Interviewer: The target is a CMP/dCMP-type deaminase domain-containing protein: MTARKTRPSWDEYFIELAQIVKKRSNCLRTAYGALIIKNYRIISTGYNGTPHGIKNCFDGGCERCAKREKGEIKTHEYQESCICIHAEQNAIIQAAYQGSSTKGGTMYSTISPCSSCAKMIINAGIKRFVYEKLHHDEEGIKLLQMAKVEILVK

The starting nanobody, numbered sequentially like the target, is: EVQLVESGGGLVQPGGSLRLSCAASGVTEEVVSMGWFRQAPGKGREFVATHLSYDGTDRTNYADSVKGRFTISRDNAGNSVYLQMNSLRAEDTAVYYCLFLTLDFSRGGRFTEYWGQGTQVTVSS

Predicted complex (target, then binder):
Amino acid sequence: MTARKTRPSWDEYFIELAQIVKKRSNCLRTAYGALIIKNYRIISTGYNGTPHGIKNCFDGGCERCAKREKGEIKTHEYQESCICIHAEQNAIIQAAYQGSSTKGGTMYSTISPCSSCAKMIINAGIKRFVYEKLHHDEEGIKLLQMAKVEILVK
Amino acid sequence: EVQLVESGGGLVQPGGSLRLSCAASGVTEEVVSMGWFRQAPGKGREFVATHLSYDGTDRTNYADSVKGRFTISRDNAGNSVYLQMNSLRAEDTAVYYCLFLTLDFSRGGRFTEYWGQGTQVTVSS
């Protein structure tokens, strides 16, 4: 067994806030939430779902997610056709939309990032990434490590 | 208009106790968290304690430096938050600020932070 590092108590608080954010997800299968923090201030939040103005995933707004829910395709199939935005992506985009810098921030997420999200996290200038659940595809974590982003788990 | 008023600060000797209070008025949004932060001279503002209350969840979090000595609590109506500070040390000297966090469920879940003006706590022989 590998002992996990003790997470600072304020990281527990912000992870719990990310869990609240994920409750807004409109994804058919799994809800995720994320937030970006600087100096104990909330810069932005994000949850996974269809783009703003497009029908919710629950209502059939993403055809790929609907097919996956029906069992017509597998998790790894046709990923490029999915229009849903990841929680991490939405948190970064919300900061940009609001005109708020993410440089030097900490991202709290209910799940570890895919490689696509990791690229965005790195180039958004995020220095720390704190997550609750490890995604089975660890390429995002490896990319964050290469970029020397500090990584902590719940 | 939302107003937060802290009280209960003061001068106390090491090992003593103080109880801080923060009363909110004008809050019409759902309060999901209440907490205390502090700022010592020449330092940045730091986390002390929070009370998260949302959707039946009731959780507290404390900074490691105050765990076991400080206790956060609130009234039943959720309009006030308290910080019981025991076994005070010189390093606890700071301006203490209360924070109320509300969540706007429209437009993707946006948090709003309300901060008090602060109350001074001085621990000195």

Designer: Every structure and binding outcome here is a computer prediction, not a measurement.

Interviewer: With the binder's S to N at position 33, D to Y at 55 and F to I at 105, does it hold on as well?

Designer: No, far less well, by prediction. In the parent, S33 hydrogen-bonds to target Y13, D55 forms a salt bridge with target K23, and F105 lies against target R24. The mutant has no reliable pose, so the cause is unclear.

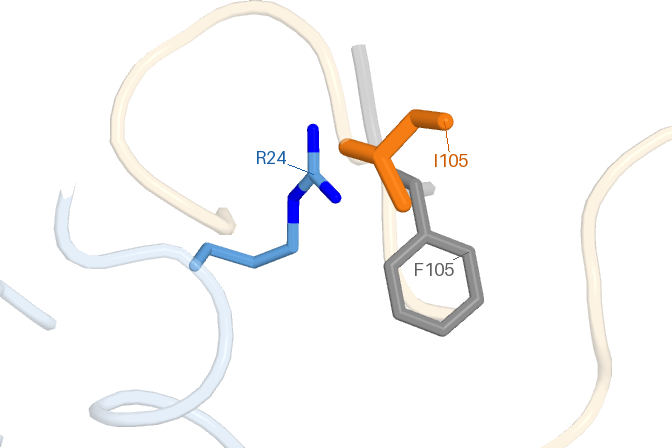
F to I at position 105 near R24, with the old side chain gray, the new orange and target residues blue. In every panel, a dashed line is a polar contact in that particular model; some don't hold up in repeat predictions, and the text doesn't count them.

Interviewer: Is S to N at position 33, with L to F at 103, a stronger binder?

Designer: No, it is predicted to be equivalent, so the parent stays. N33 loses the hydrogen bond to target Y13, while the larger F103 reaches target I20 and V21. Loss and gain may cancel.

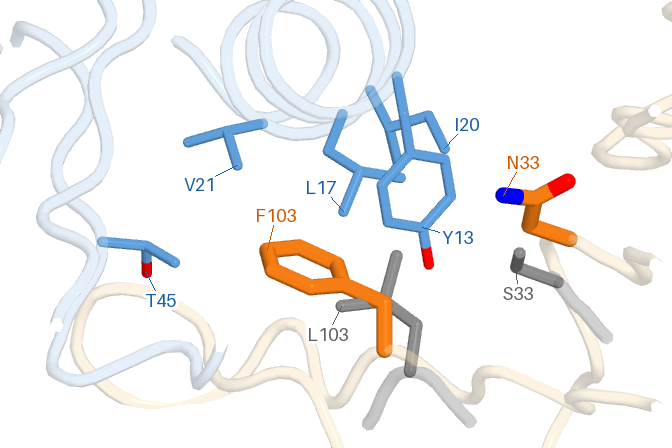
The swaps at 33 and 103, with target Y13, L17, I20 and V21.

Interviewer: After L to I at position 103, F to Y at 105 and E to V at 113, how well does it bind?

Designer: Probably less well. Y105 keeps the contact with target R24, and I103 contributes little. V113 gives up a salt bridge to target R41 and a hydrogen bond to the target's I42 backbone, a plausible cost.

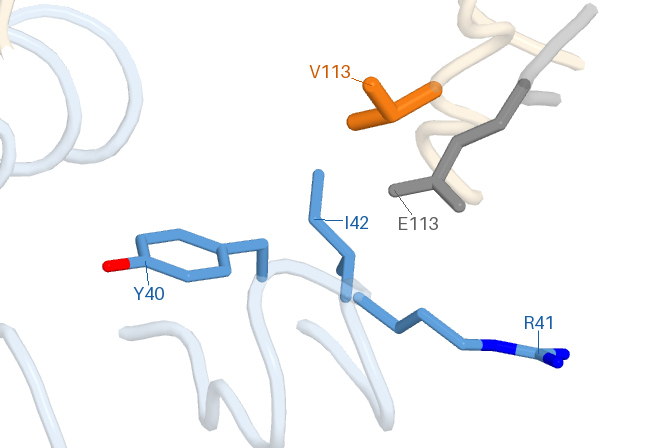
E to V at position 113, with target Y40, R41 and I42.

Interviewer: Does the grip survive T to V at position 50, Y to W at 54 and G to N at 109?

Designer: It is predicted to weaken. The original residues meet the target at Y13, at I20 and K23, and at T45, respectively. No dependable pose shows what replaces those contacts.

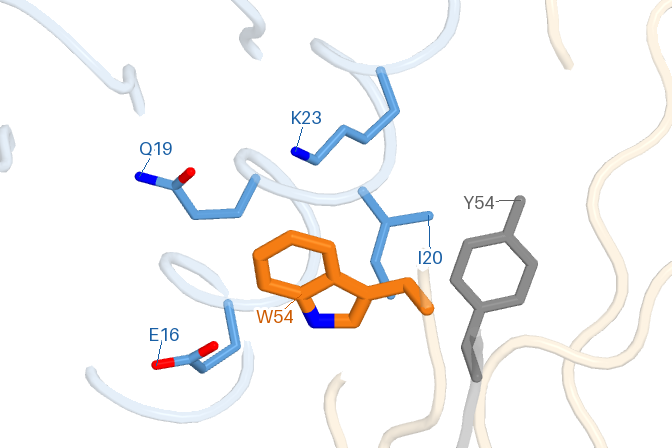
Y to W at position 54, with target E16, I20 and K23.

Interviewer: Is binding stronger with S to E at position 33, R to H at 59 and G to I at 108?

Designer: No, far weaker in the model, with no settled pose. Burying a charge beside target Y13 could be costly, as could shortening R59 near target E16 or crowding target Y47 with I108.

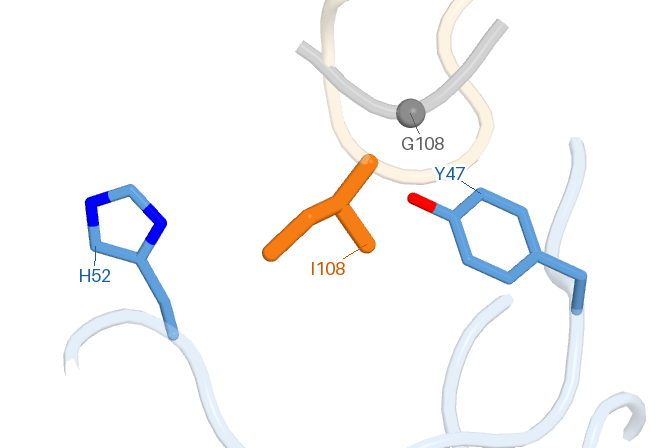
G to I at position 108, with target Y47 and H52.

Interviewer: How does it bind after G to V at position 109 and E to D at 113?

Designer: Probably better, and this becomes the parent. In the CDR3 loop, V109 keeps glycine's backbone hydrogen bond to target T45 and adds packing against target V21, R24 and Y47. The shorter D113 still pairs with target R41. Valine may fill vacant space, though neither swap is tested alone.

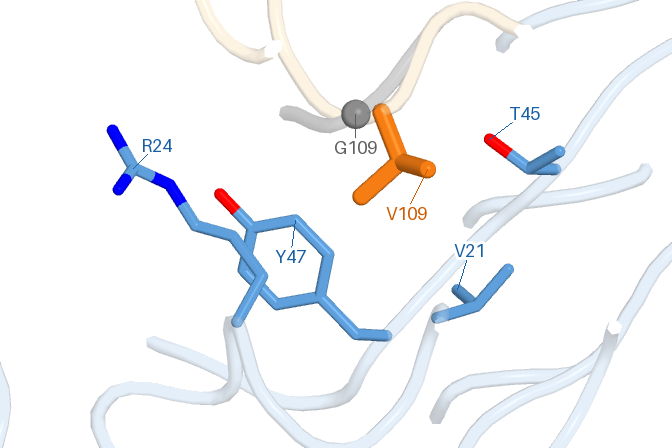
G to V at position 109, with target V21, R24, T45 and Y47.

Interviewer: With F to L at both positions 105 and 111, does it hold on as well?

Designer: Yes, even better by prediction, so both carry forward. L105 stays against target R24 and adds a backbone hydrogen bond to it. L111 retains only T45 from a broad, mostly hydrophobic target patch, but binder F37 and L99 gain target Y13. Smaller side chains perhaps let the whole face settle.

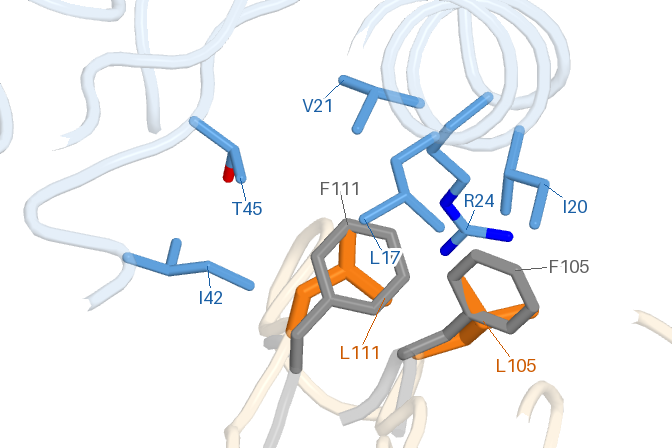
F to L at positions 105 and 111, with target L17, V21, R24, I42 and T45.

Interviewer: Is Y to D at position 54, with D to W at 113, stronger?

Designer: No, the prediction is far weaker. D54 gains a salt bridge to target K23. W113 reaches target F14 but loses the R41 salt bridge and the bond to the I42 backbone. Nonpolar bulk seems a poor substitute there.

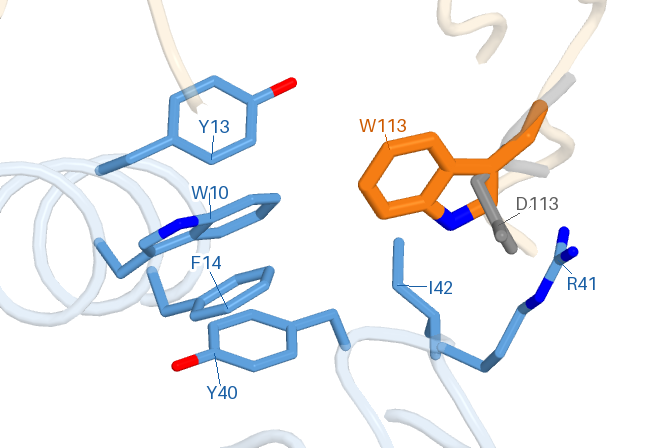
D to W at position 113, with target F14, R41 and I42.

Interviewer: What about L to P at position 52 and R to N at 59?

Designer: It probably binds far less well, and no pose is trustworthy. L52 lies against target E16 and I20, and R59 pairs with E16. Proline may distort the CDR2 loop, and asparagine cannot supply the charge.

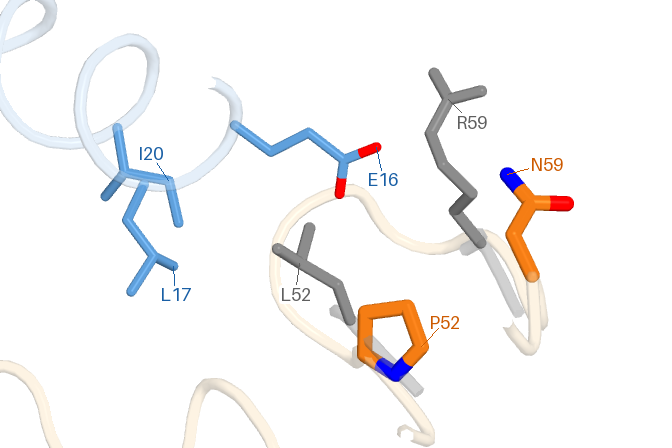
The swaps at 52 and 59, with target E16, L17 and I20.

Interviewer: Does it hold as well with L to I at position 52 and D to Q at 113?

Designer: Yes, just as well in the model, and the parent stays. I52 trades target I20 for Y13 and L17. Q113 loses the salt bridge but hydrogen-bonds to the target backbone at Y40 and I42, which may compensate.

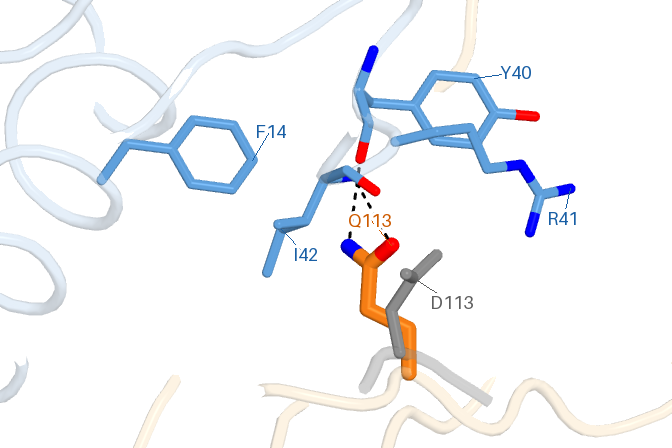
D to Q at position 113, with target Y40, R41 and I42.

Interviewer: Is it stronger with R to F at position 107, R to Q at 110 and L to F at 111?

Designer: No, it is predicted to be weaker. F111 regains its broad patch, but Q110 loses the hydrogen bond to target Q94, which F107 only grazes. Binder S33 and F37 also lose packing on target Y13, so local gains may cost fit elsewhere.

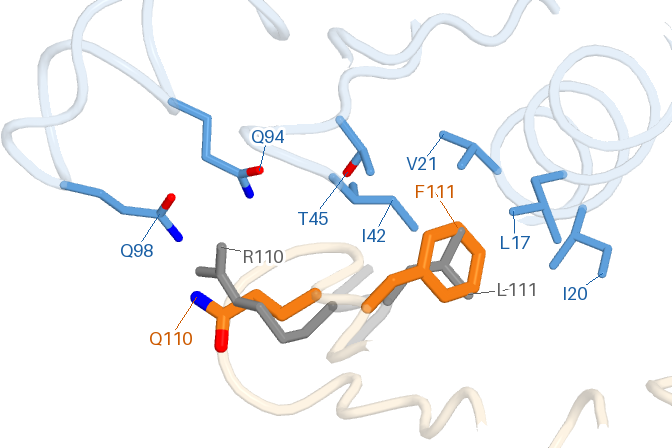
The swaps at 110 and 111, with target V21, I42, T45, Q94 and Q98.

Interviewer: How does it fare with Y to D at position 54, R to L at 110 and D to N at 113?

Designer: It probably binds far less well, with no credible pose. The swaps remove the ring against target I20, the hydrogen-bonding group near Q94 and the charge facing R41. Their effects cannot be separated.

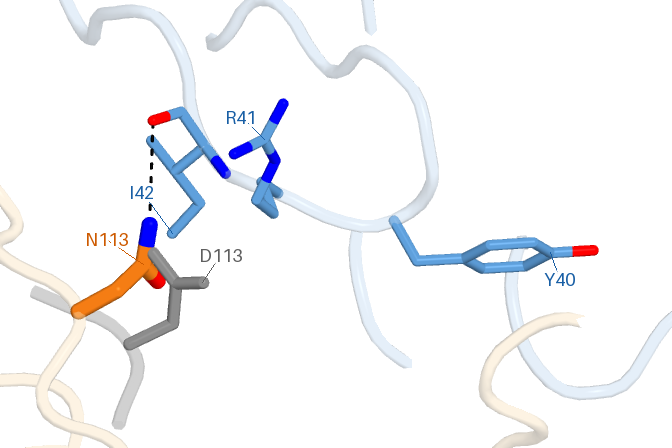
D to N at position 113, with target Y40, R41 and I42.

Interviewer: Does it keep its hold with T to I at position 50, Y to H at 54 and D to K at 113?

Designer: No, predicted binding falls sharply and the pose is uncertain. Lysine would put a positive charge beside target R41, and the other swaps may disturb packing on target Y13 and I20.

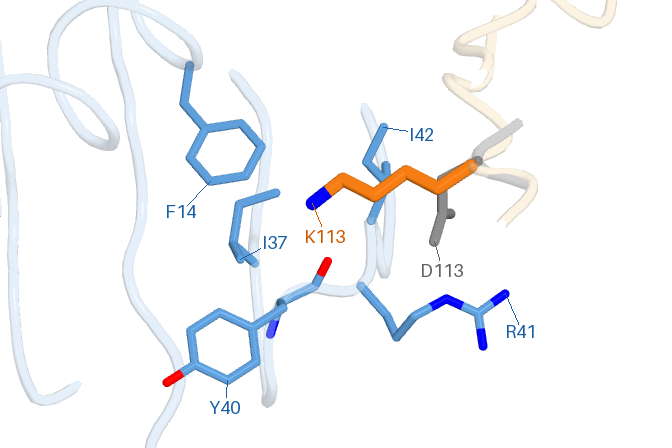
D to K at position 113, laid onto the parent's pose near target Y40, R41 and I42.

Interviewer: Is L to I at position 52, with D to E at 55 and L to I at 103, stronger?

Designer: Yes, stronger by prediction, and it becomes the parent. I52 adds target Y13 and L17 while keeping E16 and I20. The longer E55 moves the salt bridge from target K23 to R24 and gains a backbone hydrogen bond to K23. I103 only brushes target I20, so the CDR2 swaps look likelier contributors.

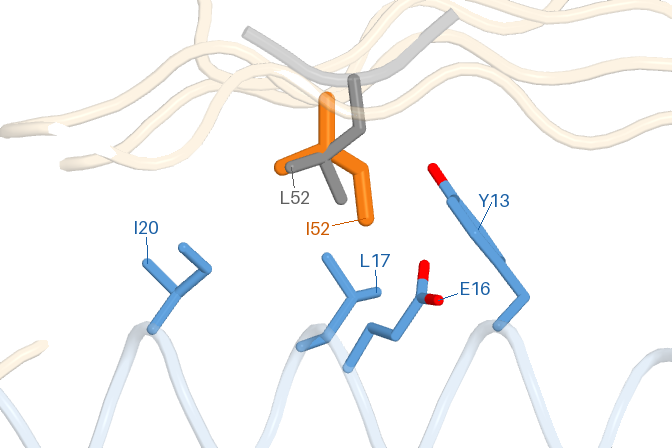
L to I at position 52, with target Y13, E16, L17 and I20.

Interviewer: How well does it bind after R to G at position 107 and D to Q at 113?

Designer: Probably about as well, so the parent stays. G107 gives up target H52 and Y97, suggesting those contacts are dispensable. Q113 again replaces the salt bridge with hydrogen bonding to the target backbone.

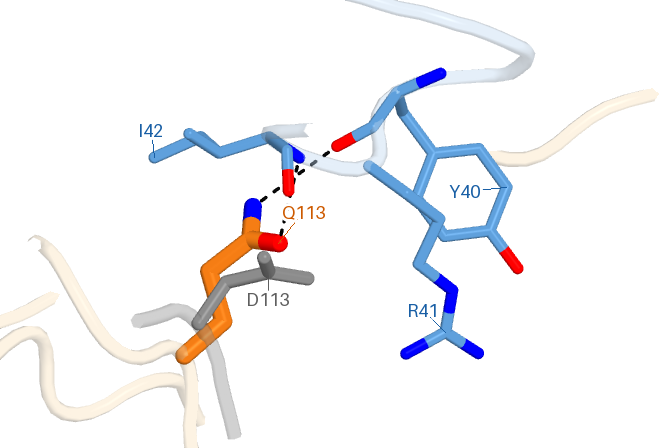
D to Q at position 113, with target Y40, R41 and I42.

Interviewer: Does it hold on with S to I at position 33 and D to I at 113?

Designer: Far less well, the model predicts. I33 loses target Y13. I113 touches target F14 and I42 but forfeits the salt bridge and hydrogen bonds. Both sites seem to favor polar groups.

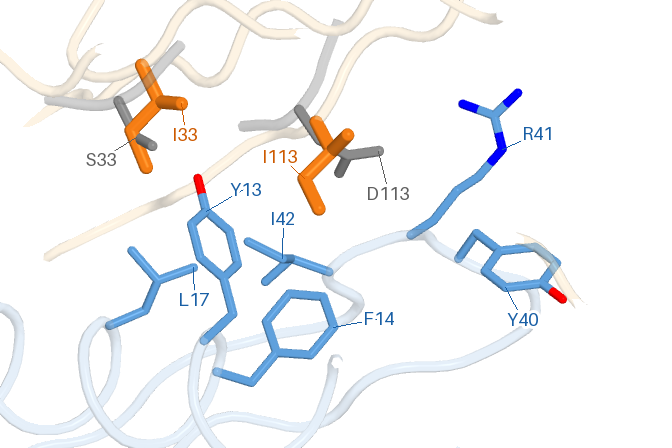
The swaps at 33 and 113, with target Y13, F14, R41 and I42.

Interviewer: Is it stronger with V to I at position 32, M to V at 34 and S to E at 106?

Designer: No, equivalent in the prediction, and the parent stays. None of these positions has a lasting target contact in the parent, and I32 merely skims target I20, which may explain the tolerance.

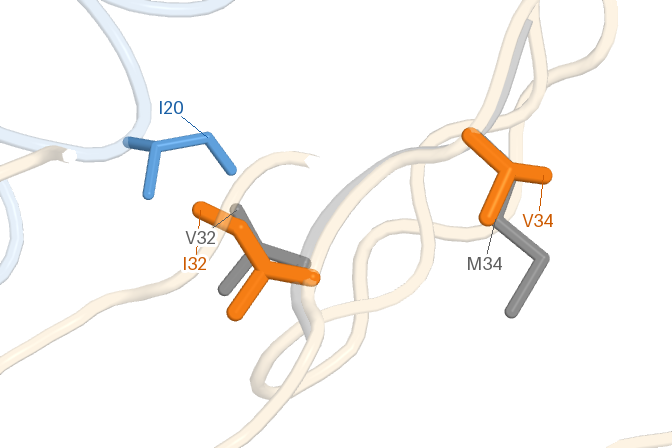
The swaps at 32 and 34, with target I20.

Interviewer: And how well does it bind after S to F at position 33 and E to Q at 55?

Designer: Probably far less well. F33 touches target Y13 without the hydrogen bond, while binder F47, T50 and I52 lose Y13, suggesting crowding. Q55 also loses the salt bridge to target R24.

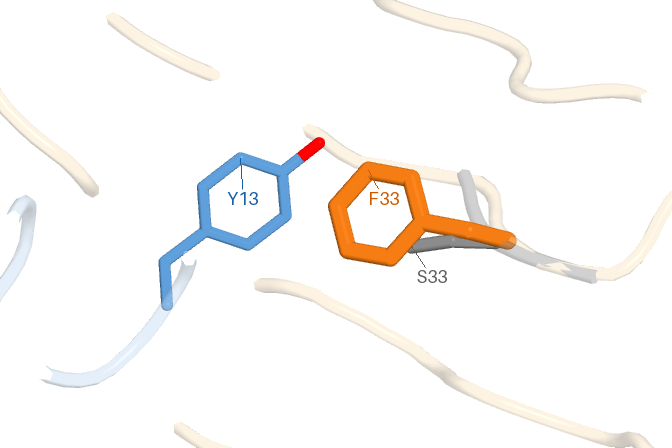
S to F at position 33, with target Y13.

Interviewer: Which design is best overall?

Designer: The parent carrying I52, E55, I103, L105, V109, L111 and D113, predicted to bind far better than the start: EVQLVESGGGLVQPGGSLRLSCAASGVTEEVVSMGWFRQAPGKGREFVATHISYEGTDRTNYADSVKGRFTISRDNAGNSVYLQMNSLRAEDTAVYYCLFLTIDLSRGVRLTDYWGQGTQVTVSS

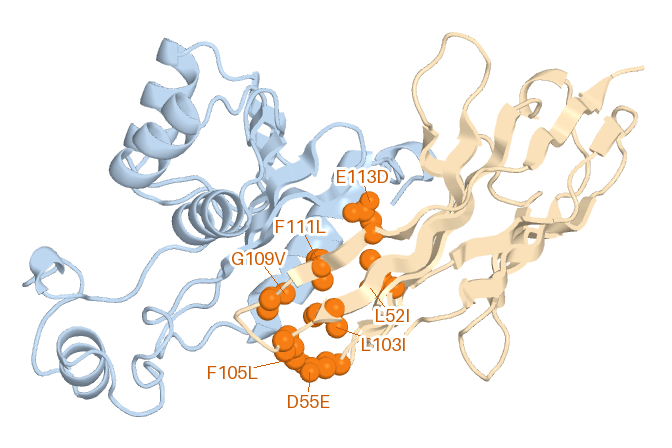
The final complex, with the target pale blue, the binder pale orange and changed side chains as orange spheres.

Interviewer: What does this target want from a binder?

Designer: The predictions favor a small, polar S33 bonded to target Y13, with binder F37, F47, T50 and I52 packed around that ring. Along the target's helix, they favor Y54 against I20, a positive R59 facing E16, and an acid at 55 near K23 and R24. In CDR3, they favor moderate hydrophobic side chains: L105 on target R24, V109 by Y47, and L111 by I42 and T45. Position 113 suits aspartate or glutamine, hydrogen-bonding to the target strand around R41.

They disfavor bulk at 33, proline at 52, replacing Y54, and hydrophobic or positive residues at 113. Every mutant combines swaps, so each single-position preference remains an inference.